The target is a DUF3828 domain-containing protein from Acinetobacter.

Target sequence: MKKYLGLFLLLSSTHASAQTMYCVQTSRDLISELYRDYPVQSTKDLAGASRQVLRQYFDSHLVQLLLREQKCAAKVHGQCNLDFNILSNSQDVADDVAIRVLAANEHQAKLKVGEQILNFKMRMENNCMRIQDIEYQEIGRLKQILSRK

Starting minibinder: MLKNLEGLNKEERKYEIRKALIDAQKDLIKEIRKHSSKFDKELDAIEKSVNEQEKFLKAQYKNKKARGKKRYYVLTYVKIIEELIKLLEKAQ

This is the structural model for those sequences.
């Protein structure tokens, strides 16, 4: 146990260095961090996270849309436009779901999350890599979903 | 009352989990009202949402053609329970 605590601390130090600067520069690194912090098997709710947390992953426009969605959901004591996990396109907590990066460059990160294909639209904002949008199979783009009345 | 989930297929399990969450929400609303009338207006709004969710769940289960498209995200139910627990703490 103590030897794994030392290894755990070393791994945490590596990630803590990236977190303290918090300006991830590549799509692959941002996506890797995102799924590490918000595993699809957990009940952590990224879409309901604070402005500070959302700004770590999403561009300013998508952050505004997500915060608007949060306010709408709070008003109705339920859900408004968003009725699924934005990282898995699932309405349920996933069991063991395989995540595979199919493509990653400065403009996109395409993932297979279980049987779902998610296409992250990426851009640099203030010298930081950010998610601009997410395109889901069959249901369209997250920005479009969040913009419904 | 949580049903035994053994022997249920995947869709039946999803239904029973959501039904149990709705039942817990209703029980929490009743308990809060026993302690105080201070939150009755807010509870009425929450109860309306709970009844809508139950209506959706029953319609989906009855109509096999729906195939999950009108189902609420499971965390929506959990968030309402968390809201109700906070109200119960204030009411006691």
């Amino acid at each position: 146990m103590k030897k794994y605590l030392g290894l755990f601390l070393l791994l945490s130090s590596t990630h803590a260095s990236a977190q303290t600067m918090y300006c991830v520069q590549t799509s692959r690194d941002l996506i890797s961090e995102l799924y590490r912090d918000y595993p699809v098997q957990s009940t952590k709710d990224l879409a309901g996270a604070s402005r500070q947390v959302l700004r770590q992953y999403f561009d300013s426009h998508l952050v505004q849309l997500l915060l608007r969605e949060q306010k709408c959901a709070a008003k109705v004591h339920g859900q408004c436009n968003l009725d699924f996990n934005i990282l898995s396109n699932s309405q349920d907590v996933a069991d063991d779901v395989a995540i595979r990066v199919l493509a990653a460059n400065e403009h996109q990160a395409k993932l297979k999350v279980g049987e779902q294909i998610l296409n992250f639209k990426m851009r640099m904002e203030n010298n930081c890599m950010r998610i601009q949008d997410i395109e889901y199979q069959e249901i369209g783009r997250l920005k479009q979903i969040l913009s419904r009345k | 009352m949580l049903k035994n989930l053994e022997g249920l297929n995947k869709e039946e399990r999803k239904y029973e989990i959501r039904k149990a969450l709705i039942d817990a929400q209703k029980d929490l609303i009743k308990e809060i009202r026993k302690h105080s009338s201070k939150f009755d207006k807010e509870l009425d709004a929450i109860e309306k949402s709970v009844n809508e969710q139950e209506k959706f769940l029953k319609a989906q289960y009855k109509n096999k053609k729906a195939r999950g498209k009108k189902r609420y995200y499971v965390l929506t139910y959990v968030k309402i329970i968390e809201e109700l627990i906070k109200l119960l703490e204030k009411a006691q």

All structures and binding changes here are computed, and none has been checked by experiment.

## Round 1: Ile46Asn, Tyr72Thr, Thr76Leu

Given Ile46Asn, Tyr72Thr and Thr76Leu, the binder will likely bind much worse. In the starting design, Ile46 on helix 2 rests against target His77, Tyr72 in the loop before helix 3 lies on target Gln79, and Thr76 on helix 3 meets target Gly78 and hydrogen-bonds to Gln79. The mutant cannot be placed reliably on the target, so there are no new contacts to compare and no way to divide the blame. The starting design remains the parent sequence.

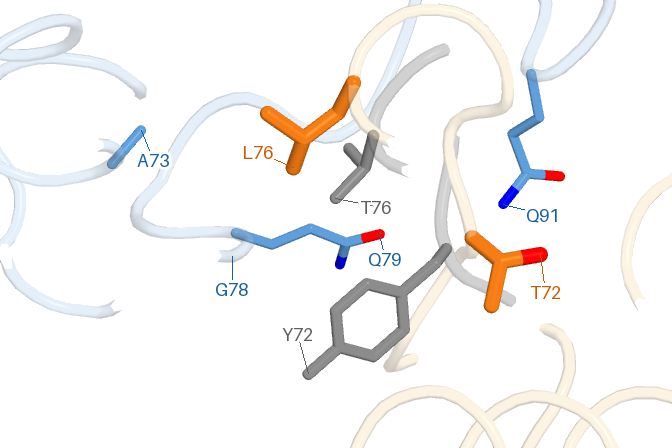
Thr76Leu and Tyr72Thr near target Gly78, Gln79 and Gln91, with old side chains gray, new ones orange and target residues blue. Here and below, any dashes link polar atoms that lie close in one sampled model; a bond that most other predictions lack is treated as absent in the text.

## Round 2: Gln53Ser

Introducing Gln53Ser leaves predicted affinity about the same. This helix 2 glutamine only grazes target His77, and the shorter serine makes no lasting contact, so there is probably little to lose in this pose. The parent sequence keeps Gln53.

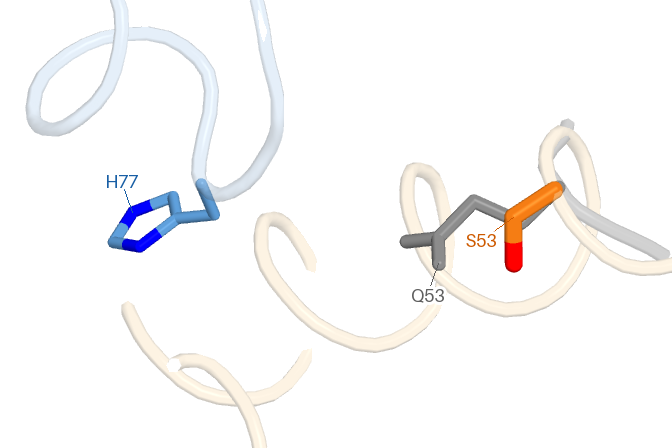
Gln53Ser beside target His77.

## Round 3: Tyr72Met

For Tyr72Met, the predicted effect on binding is favorable. The tyrosine's packing against target Gln79 gives way to a hydrogen bond from the methionine's backbone to target Gln91. Next door, binder Arg71 gains a backbone hydrogen bond to target Asp83 and packs against Asp83 and Phe84. The more flexible side chain may let the loop settle better. Met72 joins the parent sequence.

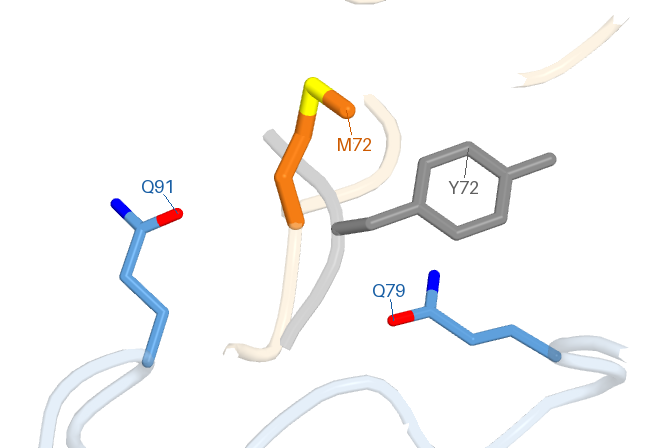
Tyr72Met with target Gln79 and Gln91.

## Round 4: Ala45Gly, Tyr73Leu, Lys79Thr

Here the mutations are Ala45Gly, Tyr73Leu and Lys79Thr, and modelled binding worsens sharply. Binder position 45 still only brushes target His77, and Leu73 keeps the tyrosine's contacts with target Gln79, Asp83, Phe84, Asn85 and Gln91. On helix 3, Thr79 loses the lysine's salt bridge to target Asp45. Hydrogen bonds from binder Arg71 to the target Asn89 backbone and from binder Met72 to target Gln91 also disappear.

Those losses may add up, and glycine may loosen helix 2, but the causes cannot be separated. None of the three is kept.

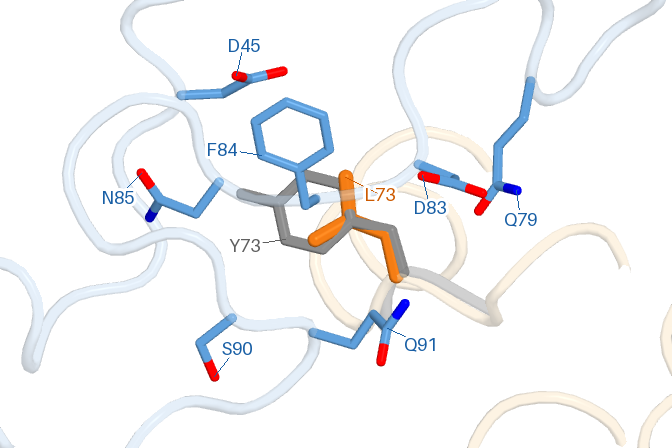
Tyr73Leu among target Gln79, Asp83, Phe84, Asn85 and Gln91.

## Round 5: Arg71Met, Val74Ile, Thr76Val

With Arg71Met, Val74Ile and Thr76Val, the binder is expected to bind worse. The pose shifts, and Met71 makes only backbone hydrogen bonds to target Gln79 and Gln91, where arginine also reached Asp83, Phe84 and Asn89. On helix 3, Ile74 retains the backbone-to-backbone bond with target Gln91, while Val76 still touches target Gly78 but loses Gln79. No single mutation is shown to be responsible, and the parent sequence stands.

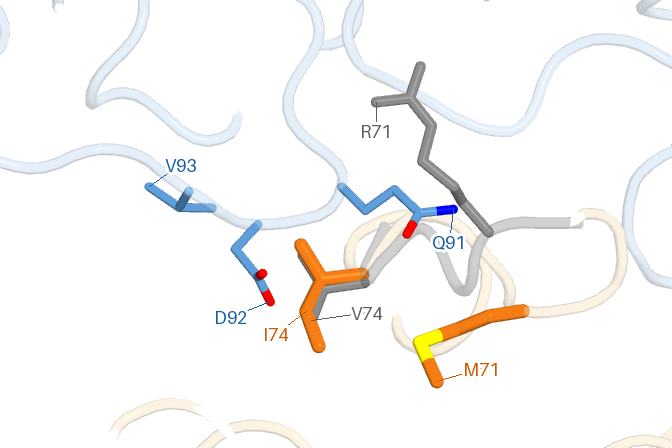
Arg71Met and Val74Ile by target Gln91, Asp92 and Val93, with the old binder laid onto the new pose.

## Round 6: Leu21Phe, Ala45Lys, Thr76Val

Introducing Leu21Phe, Ala45Lys and Thr76Val lowers predicted affinity. Before and after, binder position 21 has no stable target contact and position 45 only skims target His77. Val76 packs against target Gly78 and Gln79 as threonine does, but has no hydroxyl to hydrogen-bond with Gln79. That may contribute, though the other two mutations could act through the binder's fold. All three are dropped.

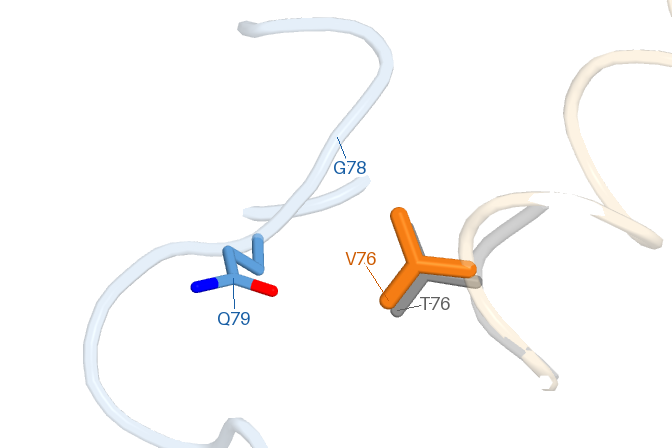
Thr76Val against target Gly78 and Gln79.

## Round 7: Lys14Glu, Ser49Met, Lys70Leu

For Lys14Glu, Ser49Met and Lys70Leu, the computed effect is strongly unfavorable. Lys14 on helix 1 forms a salt bridge with target Asp92, whereas glutamate puts two negative charges side by side. Met49 loses the serine's hydrogen bonds to the backbone of target Val76 and His77, and Leu70 gives up faint contacts with target Gln79 and Asp83.

The pose shifts, and binder Arg71 lets go of target Asp83. Repulsion and the lost serine bonds are both plausible causes. The parent sequence is unchanged.

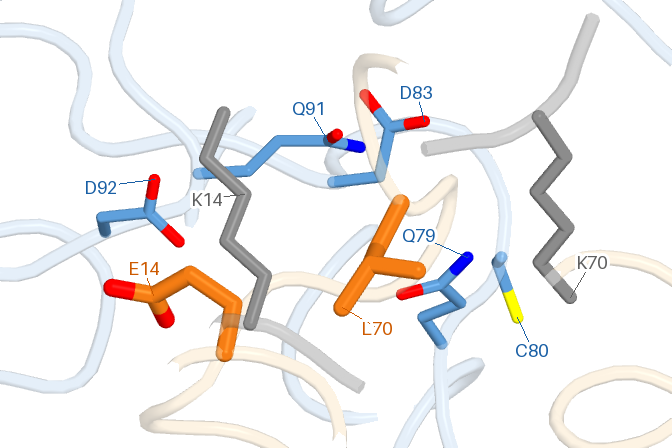
Lys14Glu and Lys70Leu with target Gln79, Asp83, Gln91 and Asp92.

## Round 8: Lys14Met

This time the mutation is Lys14Met, and predicted binding holds. Methionine gives up the salt bridge to target Asp92 and leans on target Gln91 instead. The bridge therefore looks replaceable, which suggests that any harm from Glu14 in round 7 comes from adding a negative charge more than from removing a positive one. Lys14 stays.

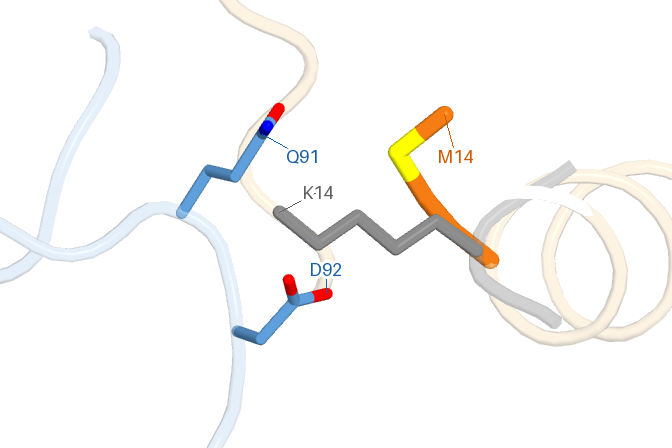
Lys14Met next to target Gln91 and Asp92.

## Round 9: Ile46Leu, Arg71Thr, Met72Ile

If the binder takes Ile46Leu, Arg71Thr and Met72Ile, it will likely bind far worse. Leu46 still rests on target His77. Thr71 replaces the arginine's broad network with a backbone hydrogen bond to target Gln91, and Ile72 trades the methionine's bond to Gln91 for packing on target Gln79. Binder Lys70 picks up a salt bridge with target Asp83. Adjacent beta-branched residues might constrain the loop, though this round cannot establish that. The set is discarded.

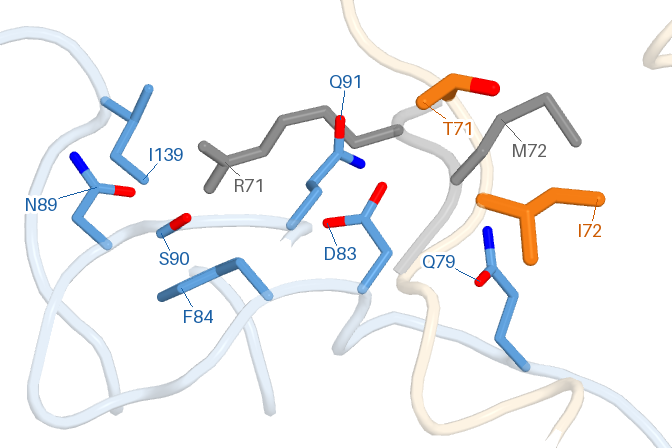
Arg71Thr and Met72Ile near target Gln79, Asp83, Phe84, Asn89 and Gln91.

## Round 10: Ile46Leu

Introducing Ile46Leu alone reduces computed affinity. Both isomers pack against target His77, so the contacts do not explain the drop. Isoleucine's shape may fit better against that ring or within the binder. This mutation could account for part of the loss in round 9, and the parent sequence keeps Ile46.

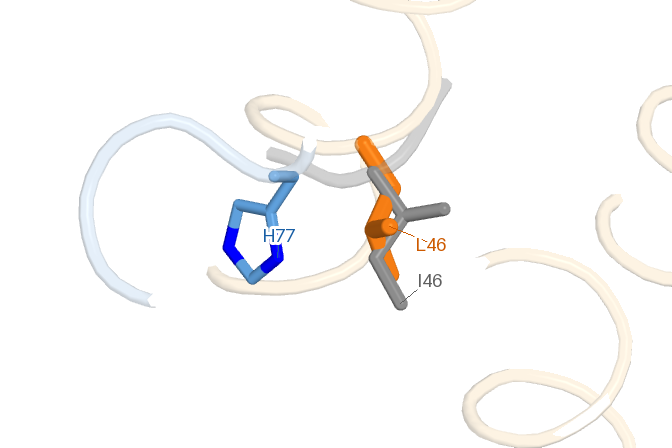
Ile46Leu against target His77.

## Round 11: Arg71Phe

The predicted effect of Arg71Phe is favorable. Phe71 makes just a backbone hydrogen bond to target Gln91, giving up the arginine's network, including the salt bridge to target Asp83. Binder Lys69 now packs against target Phe84 and hydrogen-bonds to Asn89, and binder Gln53 bonds to the target His77 backbone. Meanwhile, binder Met72 loses its hydrogen bond to target Gln91, and binder Tyr73 and Thr76 lose theirs to target Gln79.

The benefit seems to come from rearranging the loop, since the ring itself shows no target contact. Losing the arginine's contacts is thus not enough to explain rounds 5 and 9. Phe71 enters the parent sequence.

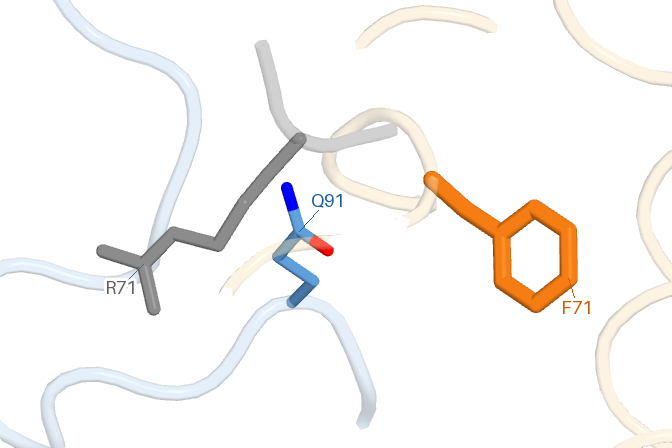
Arg71Phe by target Gln91, with the old binder laid onto the new pose.

## Round 12: Thr76Val

Now Thr76Val is tested by itself, and modelled binding is about unchanged. In this parent sequence, Thr76 already lacks its hydrogen bond to target Gln79, and the similarly shaped valine preserves the packing on target Gly78. The hydroxyl appears dispensable when it has no partner, which does not settle its role in rounds 5 and 6. Thr76 is retained.

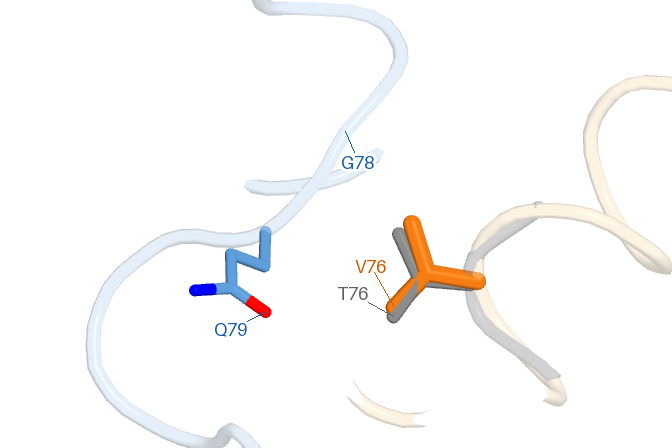
Thr76Val beside target Gly78 and Gln79.

## Round 13: Tyr73Asn, Leu75Gln, Lys79Arg

Given Tyr73Asn, Leu75Gln and Lys79Arg, the binder is predicted to bind worse. Asn73 keeps target Asp83 and Phe84 and adds a backbone bond to Gln79, but no longer covers Asn85 and Gln91. Gln75 stays on target Thr43 and Asp45, adding Asn85 and a hydrogen bond to the Lys44 backbone. Arg79 swaps the salt bridge with target Asp45 for a bond to the Gly78 backbone.

The pose shifts, and binder Gln53 and Lys69 lose the contacts gained in round 11, which may outweigh the new bonds. The parent sequence stays as it is.

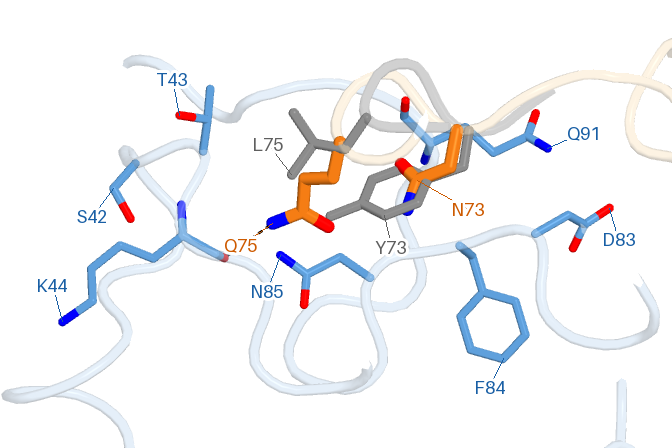
Tyr73Asn and Leu75Gln with target Thr43, Lys44, Asp83, Phe84 and Asn85.

## Round 14: Asp23Tyr

Introducing Asp23Tyr weakens predicted affinity. Neither residue at this helix 1 position holds a contact with the target, although binder Lys69 loses its packing on target Asn89. The effect is presumably indirect, and the contacts do not show how it arises. Asp23 stays.

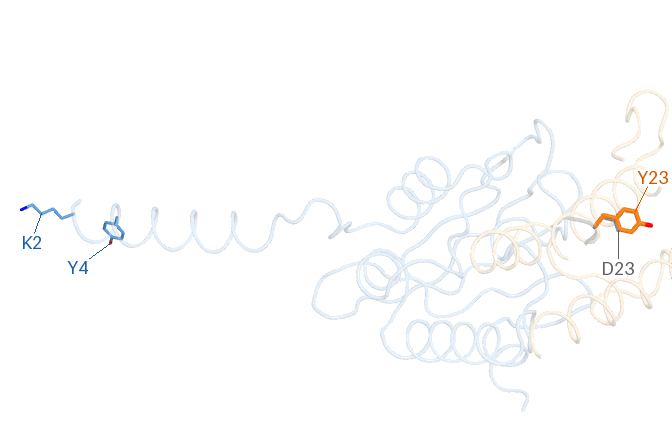
Asp23Tyr with target Lys2 and Tyr4.

## Round 15: Ala20Ser

For Ala20Ser, the computed effect is neutral. Neither side chain engages the target consistently, and the added hydroxyl seems to be tolerated on helix 1. The parent sequence keeps alanine.

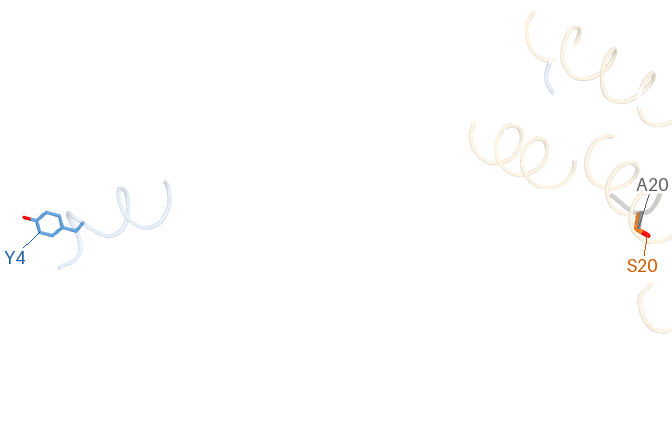
Ala20Ser with target Tyr4.

## Round 16: Glu82Pro

The mutation here is Glu82Pro, and predicted binding falls steeply. Binder position 82 has no persistent target contact either way, but it lies in helix 3, which carries much of the interface. Proline lacks the backbone NH that a helix needs and probably distorts this one. Consistent with that, binder Ile80 and Gln53 lose contacts with target His77, and binder Lys69 loses packing on target Asn89. Glu82 is kept.

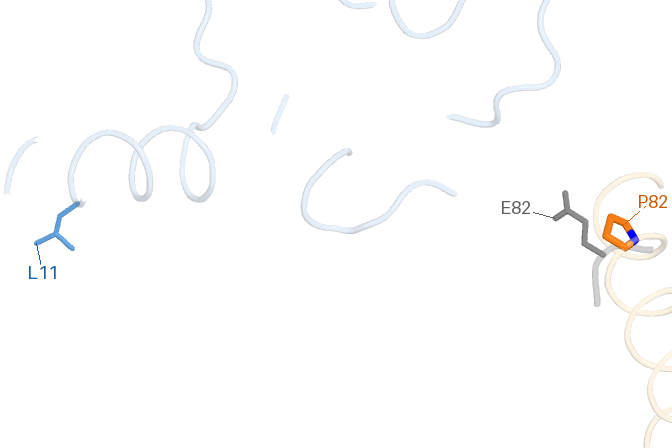
Glu82Pro with target Leu11.

## Round 17: Tyr73Asn, Lys79Arg, Glu83Asp

With Tyr73Asn, Lys79Arg and Glu83Asp, the binder is expected to bind better. Asn73 again covers only target Asp83 and Phe84, and Arg79 again leaves target Asp45 for the Gly78 backbone. The binder's shorter Asp83 loses the glutamate's hydrogen bond to target His77, and binder Ile80 also leaves that histidine, while binder Leu75 gains packing on target Asn85.

Round 13 shares two of these mutations, so the difference lies in keeping Leu75, adding Glu83Asp, or both. The contacts alone do not clearly explain the gain. All three mutations are carried forward.

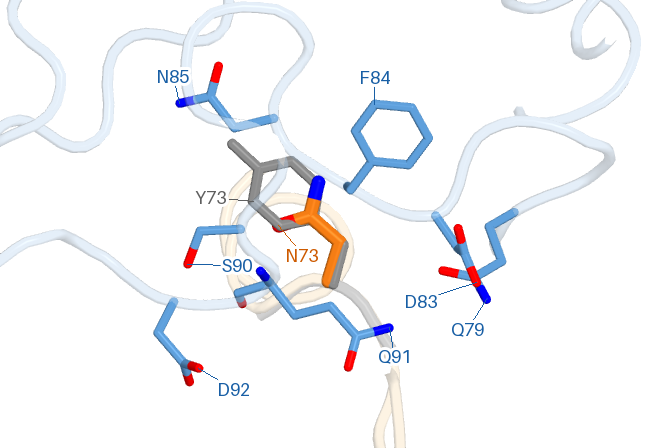
Tyr73Asn among target Asp83, Phe84, Asn85 and Gln91.

## What this target wants

The best design comes from round 17. It carries Arg71Phe, Tyr72Met, Tyr73Asn, Lys79Arg and Glu83Asp, has a confidently modelled interface, and is predicted to bind far better than the start.

Final sequence: MLKNLEGLNKEERKYEIRKALIDAQKDLIKEIRKHSSKFDKELDAIEKSVNEQEKFLKAQYKNKKARGKKFMNVLTYVRIIEDLIKLLEKAQ

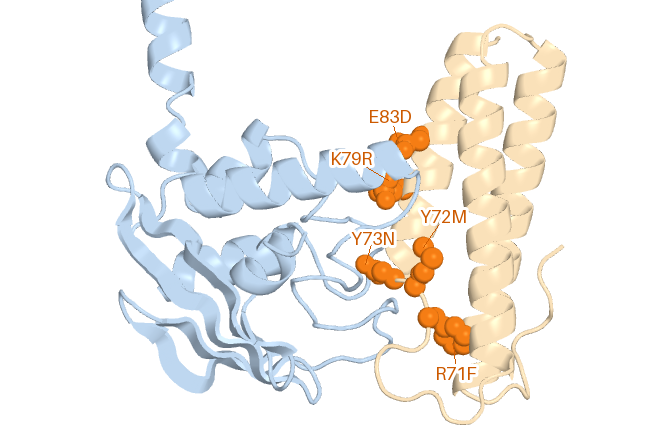
The whole final complex, with the target pale blue, the binder pale orange and side chains that differ from the start as orange spheres.

The site is mostly target loops, and the predictions favor a binder that hydrogen-bonds to their exposed backbone. Around target Val76, His77 and Gly78, that means a small hydroxyl at binder position 49 and longer donors at 53 and 79, with isoleucine preferred over leucine at 46. At target Gln91 and Asp92, binder Val74 pairs backbone to backbone while Lys14 and Arg18 supply positive charge. Methionine also serves at 14, and Arg18 is never varied.

In the binder's loop, the predictions favor phenylalanine at 71 and methionine at 72, apparently for how they arrange their neighbors, with Lys69 reaching target Phe84, Asn89 and Gln91. Position 73 need not be aromatic, at least alongside Arg79 and Asp83 in the binder. On helix 3, hydrophobic Leu75 and Val78 cover target Thr43, and a small beta-branched residue at 76 fits against target Gly78, with threonine again bonding to Gln79 in the final design.

The predictions argue against proline within binder helix 3 and tyrosine at 23, even without direct target contact. Less certainly, because they appear only in combinations, they also disfavor a negative charge at 14, a bulky residue at 49 and glutamine at 75.